A nanobody against a Marivivens monooxygenase

The target was an antibiotic biosynthesis monooxygenase from Marivivens, or possibly one domain of it. The site spanned a helical stretch, a short loop and the neighboring strands.

Target sequence: MYKFIISIDCLPGTRGKILERAPEAQAATRAEEGCIQYDFFACTDKPDRLVFVETGVDQAAHDFHMEQQHTKDFIAYHEQFNEKLVFETINVASGE

Starting nanobody: QVQLVESGGGLVQAGGSLRLSCAASRSSIFYYIMGWYRQAPGKQRELVADIKLGGTAKYADSVKGRFTIARDNAKNTAYLQMNSLKPEDTAVYYCNADPVSRNLEELWGQGTQVTVSS

Predicted complex (target, then binder):
């Protein structure tokens, strides 16, 4: 299992441009067999900040996600509006 | 440890072309902004080009229209296509990987010499 938290500080006034495409990105990513979670969150009091959480079953699922055209297109789209992007890997403890 | 290995440098006549490659070992380049820097003797190292995760590229004014940066995440490699080379492009070219993740460190290649003769 992998979990990433991706924080984006958007260029002023551009968060809405990313969030307009978020439902499409969520639907396409959630349709992938290995996807557990793919959710976007807008910061309530920082209008240029958003976060999305990506969880998948294993590295092969992440590799598949990165190879998809919808993923490549969305990354190319939203990075035009990133003032700063931070990618954080979350270590998930084993469950029994 | 992750290493960046540059290749494709060498001697070329003015007006010629070279393609530099930067291959990463043991880690995906996906989590990095990939870049090329150059340093001529007696000068400061300068950014030539960089390319974000999704392919958005930025270039130094001195190389715009002549150089093209690309990345191939599947091959774990970044490229710098250098066309219409000039003697002032002579330098050691360094590959750089600037991480977007706090768990990763910035990486530098050892450099590859590009020499443009007139």
């Amino acid at each position: 299992m992998y979990k990433f938290i991706i924080s984006i500080d958007c260029l002023p006034g551009t968060r809405g441009k990313i969030l307009e495409r978020a439902p499409e990105a969520q639907a396409a990513t959630r349709a992938e067999e290995g996807c557990i979670q793919y959710d976007f969150f807008a910061c309530t009091d920082k209008p240029d900040r958003l976060v999305f959480v990506e969880t998948g079953v294993d590295q092969a699922a992440h590799d598949f996600h990165m190879e998809q055209q919808h993923t490549k297109d969305f990354i190319a789209y939203h990075e035009q509006f990133n003032e700063k992007l931070v990618f954080e890997t979350i270590n998930v403890a084993s469950g029994e | 440890q992750v290493q960046l290995v540059e290749s494709g440098g060498g001697l070329v006549q003015a007006g010629g072309s070279l393609r530099l490659s930067c291959a990463a070992s043991r880690s995906s380049i996906f989590y990095y902004i990939m870049g090329w820097y150059r340093q001529a003797p007696g000068k400061q190292r300068e950014l030539v080009a960089d390319i974000k995760l999704g392919g958005t590229a930025k270039y130094a004014d001195s190389v715009k229209g002549r150089f093209t940066i690309a990345r191939d995440n599947a091959k774990n490699t970044a490229y710098l296509q250098m066309n219409s080379l000039k003697p002032e492009d002579t330098a050691v070219y360094y590959c750089n990987a600037d991480p977007v993740s706090r768990n990763l460190e910035e990486l530098w290649g050892q450099g590859t010499q590009v020499t443009v003769s007139s």

Every structure and effect on binding here came from prediction, and nothing was measured. Numbering runs sequentially along each chain, without an antibody scheme.

At the start, the nanobody's CDR1 rested on the target's Met66 and Phe87, CDR2 gathered around Glu79, and CDR3 ran alongside Leu85 to Glu88. Each design was made from the best design so far, and all substitutions were in the binder.

With K52H, the binder was predicted to hold the target less firmly. Lys52 in CDR2 had packed against the target's Glu79, and the variant could not be placed reliably. Histidine is shorter and usually neutral, so it may have suited that acidic neighbor less well.

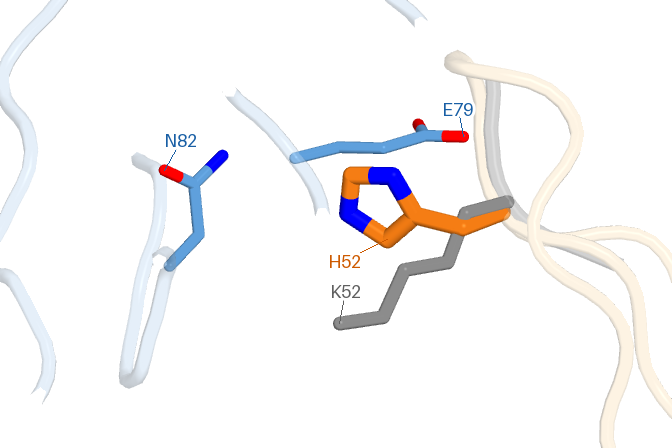
K52H overlaid on the earlier pose, with the old side chain gray, the new one orange, and target Glu79 and Asn82 blue. Only one of the repeated predictions is pictured each time, with dashes for its possible hydrogen bonds; a bond that most other predictions lack is treated as absent in the text.

Here's what V100K did in the prediction: it lowered affinity. Val100 in CDR3 had touched the target's Leu85 and formed a backbone-to-backbone hydrogen bond with Phe87. No clear binding mode emerged with lysine, whose charge was probably unwelcome beside these hydrophobic residues.

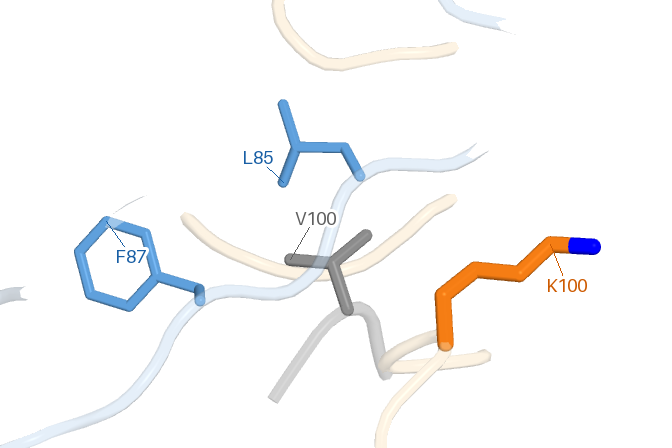
V100K overlaid on the earlier pose, near target Leu85 and Phe87.

Versus the starting design, the variant with K52Q and L53I was probably the weaker binder. Its position was uncertain. Glutamine removed a positive charge beside the target's Glu79, while isoleucine branched close to a backbone that had hydrogen-bonded to that residue. Either could have mattered.

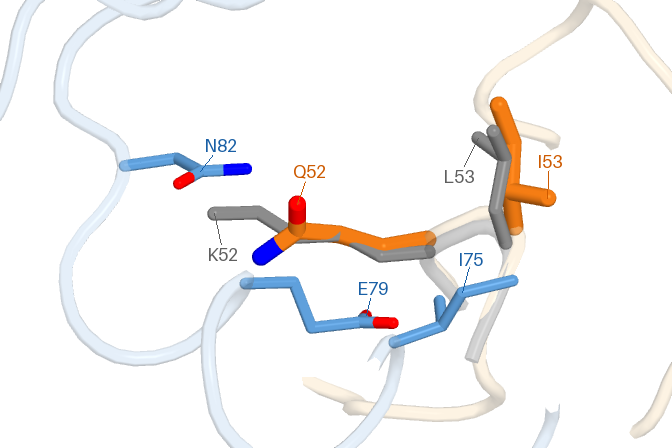
K52Q and L53I, with target Ile75, Glu79 and Asn82.

With G54N and T56L applied, binding was presumably reduced. Both CDR2 residues had hydrogen-bonded to the target's Glu79 through their backbones, and Thr56 through its hydroxyl too. The variant found no dependable pose, perhaps because leucine lacks that hydroxyl or because the turn needed glycine's flexibility.

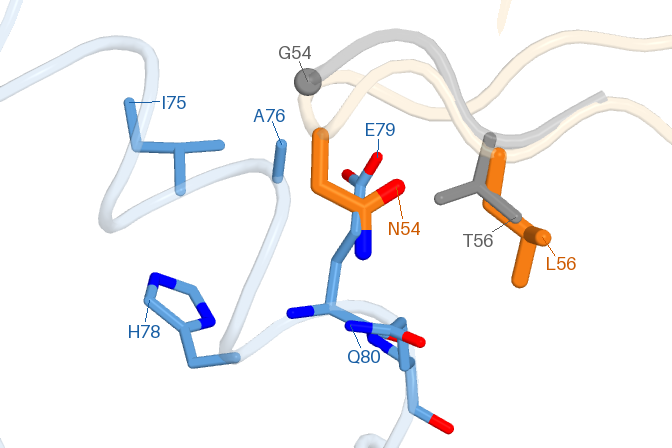
G54N and T56L overlaid on the earlier pose, near target Ile75, Ala76, His78, Glu79 and Gln80.

With K52H and G55F in place, the binder was expected to underperform the starting design. Gly55 had also offered its backbone to the target's Glu79, and the new complex was poorly defined. Since K52H had already fared worse alone, this said little about phenylalanine.

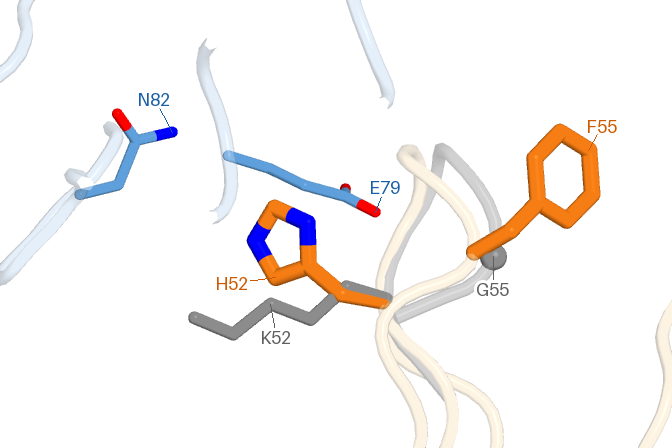
G55F and K52H overlaid on the earlier pose, near target Glu79 and Asn82.

With Y31M and I33Y, the binder was predicted to hold the target more firmly. In CDR1, Met31 packed on the target's Phe87, as tyrosine had. Ile33 had made no lasting contact, but Tyr33 lay against the target's Lys84 and hydrogen-bonded to the backbone of Leu85, a job suited to a ring tipped with a hydroxyl.

Elsewhere, the binder's Phe30 reached His62, its Lys52 bonded to the backbone of Glu83, and its Asp98 formed a salt bridge with Lys84, though Val100 left Leu85. Tyr33 offered a plausible explanation, but the substitutions came as a pair. Both were carried forward.

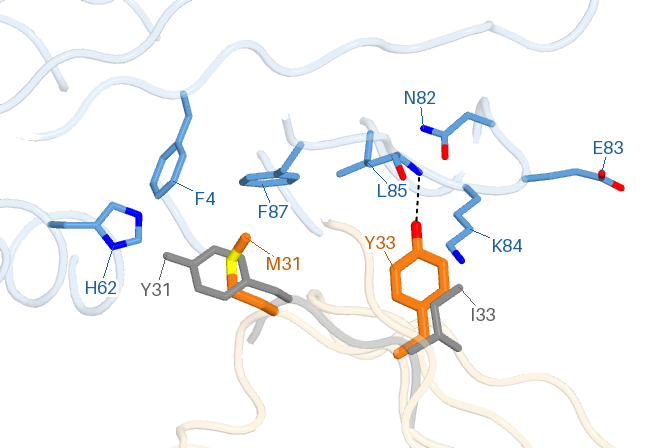
Y31M and I33Y, with target Phe4, His62, Asn82 to Leu85, and Phe87.

As for V100I, it left predicted affinity about unchanged. Like valine, isoleucine packed on the target's Phe87 and kept the backbone bond, while the binder's Arg102 stopped packing on Glu88. The extra carbon apparently added nothing useful, and valine stayed.

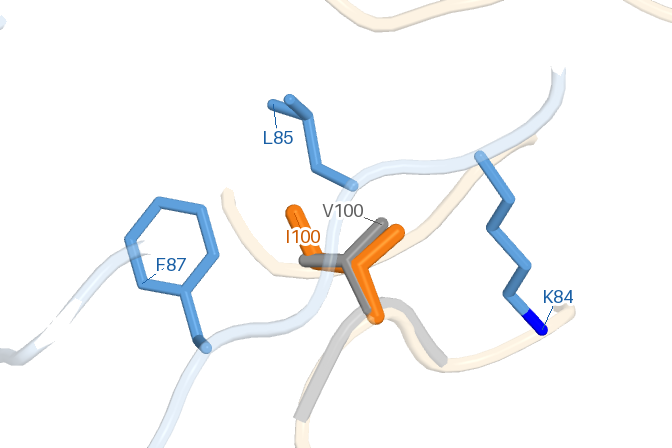
V100I, with target Lys84, Leu85 and Phe87.

Versus the best design so far, the Y33M variant was probably a far weaker binder. No convincing complex remained. Methionine had neither the flat ring that lay against the target's Lys84 nor the hydroxyl that reached Leu85, which suggested that tyrosine had become an anchor.

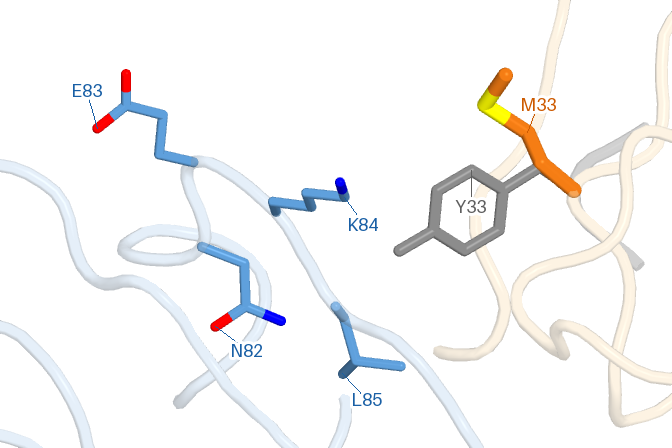
Y33M, with target Asn82, Glu83, Lys84 and Leu85.

With K52A and S101D applied, binding was presumably much reduced, and the model could not settle on a pose. The binder's Lys52 had been hydrogen-bonding to the target's backbone at Glu79, Asn82 and Glu83, where a helix gives way to a loop. Exposed carbonyls in such places welcome a positive amine, which alanine lacks. Ser101 in CDR3 had only grazed the target's Phe87 and Thr89, though an added negative charge there may also have hurt.

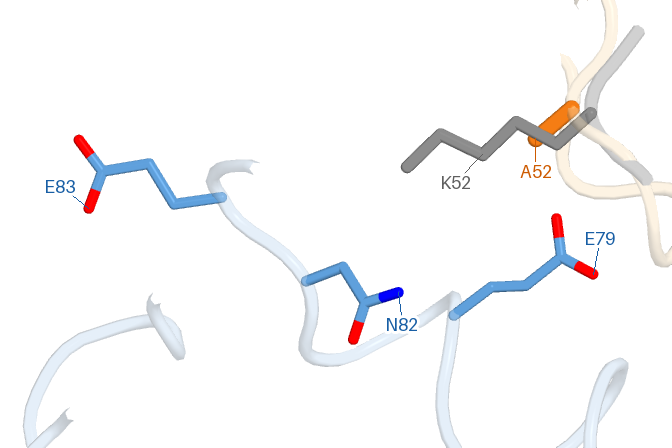
K52A, with target Glu79, Asn82 and Glu83.

With F30L and Y33E in place, the binder was expected to fall far short of the best design so far. Its placement was unreliable. Phe30 had packed on the target's His62 and Met66, and leucine offered less surface. Glutamate might have paired with the target's Lys84, but could not donate tyrosine's hydrogen bond to Leu85. The two effects could not be separated.

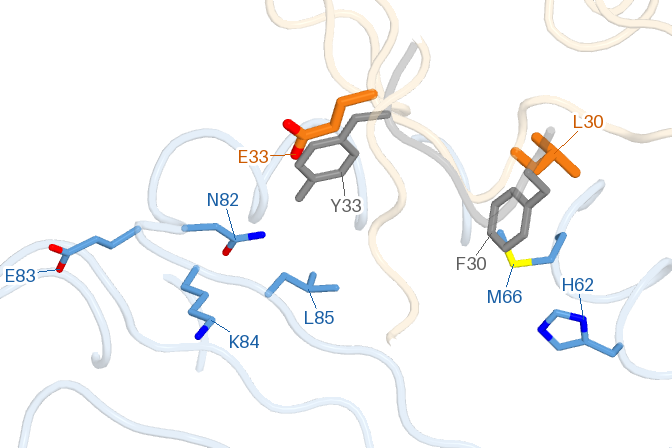
Y33E and F30L, with target His62, Met66 and Asn82 to Leu85.

With K52Y and R102K, the binder was predicted to hold the target much less firmly, and no trustworthy pose appeared. Arg102 in CDR3 had packed on the target's Val86 and formed a salt bridge with Glu88. Lysine preserved that charge, whereas tyrosine at 52 removed the amine that bonded to the target's backbone, making K52Y the likelier cause.

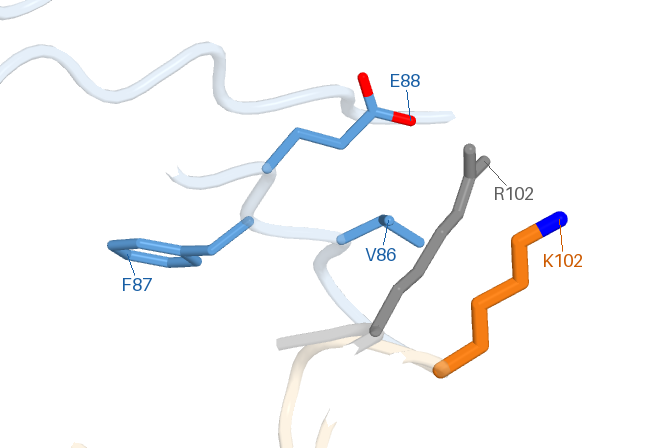
R102K overlaid on the earlier pose, near target Val86, Phe87 and Glu88.

Here's what T56R and D98E did together: they lowered predicted affinity. Arg56 packed on the target's Glu79 and Gln80 but lost threonine's hydrogen bonds. Glu98, just one carbon longer than aspartate, lost the salt bridge to Lys84. The binder's Tyr33 also let go of Lys84 and Leu85, its Lys52 lost the bond to Glu79, and its Arg102 came near the like-charged Lys84. New packing by Phe30 on the target's Phe4 and Val100 on Leu85 apparently did not compensate.

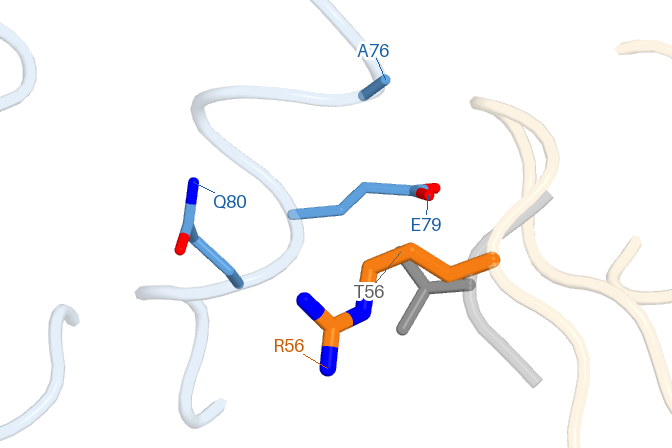
T56R, with target Ala76, Glu79 and Gln80.

Versus the best design so far, the variant with G54F and V100W was probably much the weaker binder. It had no well-defined pose. Both positions had made backbone hydrogen bonds, Gly54 to the target's Glu79 and Val100 to Phe87, and a bulky ring at either might have prevented so close an approach.

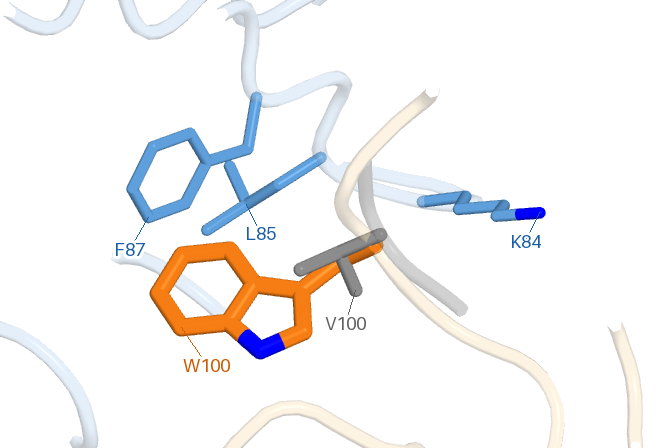
V100W, with target Lys84, Leu85 and Phe87.

With V100A applied, binding was presumably enhanced. Alanine kept both the backbone bond and the packing with the target's Phe87, and the binder's Phe30 gained contact with Phe4. The smaller side chain may have let the nanobody settle closer, consistent with larger residues bringing no gain here. This became the best design so far.

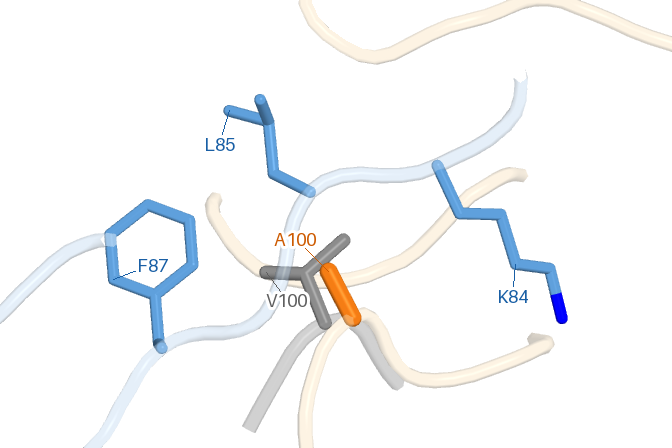
V100A, with target Lys84, Leu85 and Phe87.

With Y33L and D98Y in place, the binder was expected to underperform that design by a wide margin. The model could no longer position it with confidence. Leucine gave up the hydrogen bond to the target's Leu85, and tyrosine the salt bridge to Lys84, so the pair probably undermined the hold on that loop.

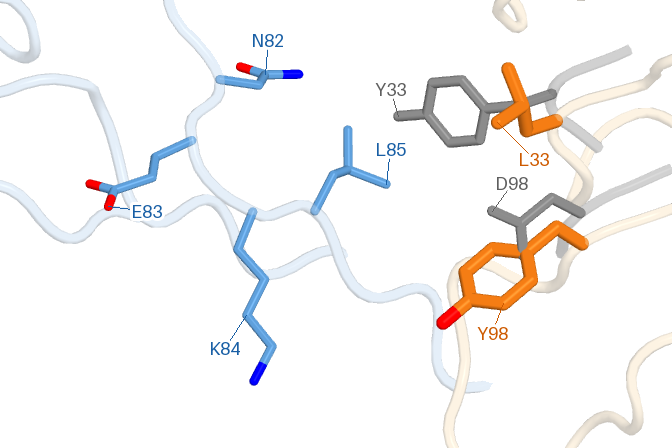
Y33L and D98Y, with target Asn82, Glu83, Lys84 and Leu85.

With G55S and R102H, the binder was predicted to hold the target more firmly. Ser55 retained the backbone bond to the target's Glu79. His102 still packed on Val86 but gave up the salt bridge with Glu88. These contacts did not explain the gain, and neither substitution was tried alone. Both were kept.

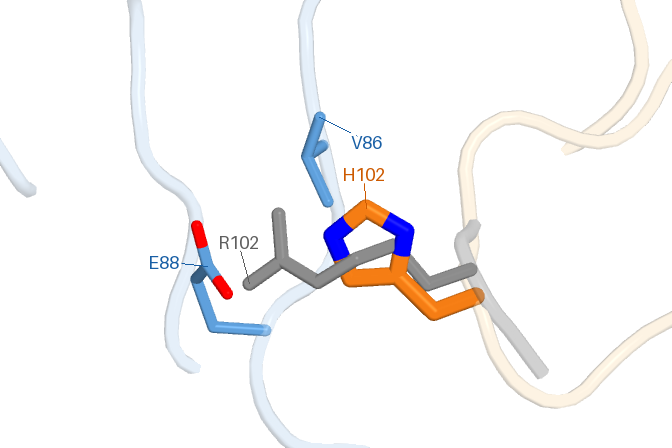
R102H, with target Val86 and Glu88.

That design was the best overall, carrying Y31M, I33Y, G55S, V100A and R102H. It was predicted to bind far better than the start, although its modelled interface was only moderately confident.

Final sequence: QVQLVESGGGLVQAGGSLRLSCAASRSSIFMYYMGWYRQAPGKQRELVADIKLGSTAKYADSVKGRFTIARDNAKNTAYLQMNSLKPEDTAVYYCNADPASHNLEELWGQGTQVTVSS

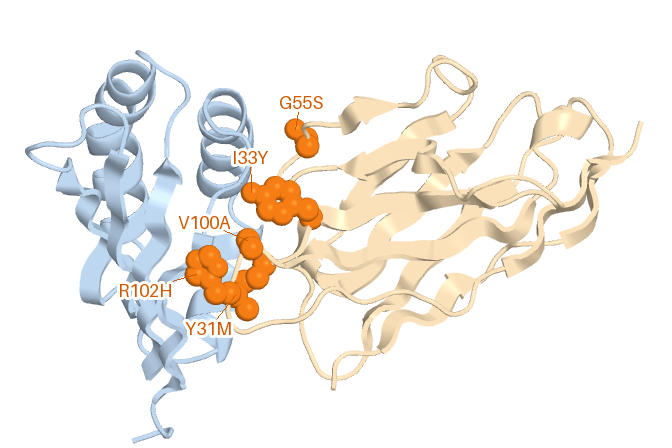
The final complex, with the target pale blue, the binder pale orange, and side chains that differ from the start as orange spheres.

So what did this target want? Around its Glu79, the predictions favored a CDR2 turn offering backbone hydrogen bonds, with Gly54, a small residue at 55, and the hydroxyl of Thr56. Lys52 supplied an amine for the nearby target backbone, and every design that replaced it fared worse. At the target's Lys84 and Leu85, they favored the ring and hydroxyl of Tyr33 and the short acid Asp98.

Around the target's Phe87, the predictions favored hydrophobic packing from Phe30 and Met31, with a small alanine at 100 pairing backbone to backbone. Histidine at 102 served against Val86, and the salt bridge to Glu88 appeared dispensable. They argued against losing Lys52 or Tyr33, against lysine at 100, and, less certainly because those substitutions came in pairs, against lengthening Asp98 or putting bulky side chains at 54 to 56 or 100.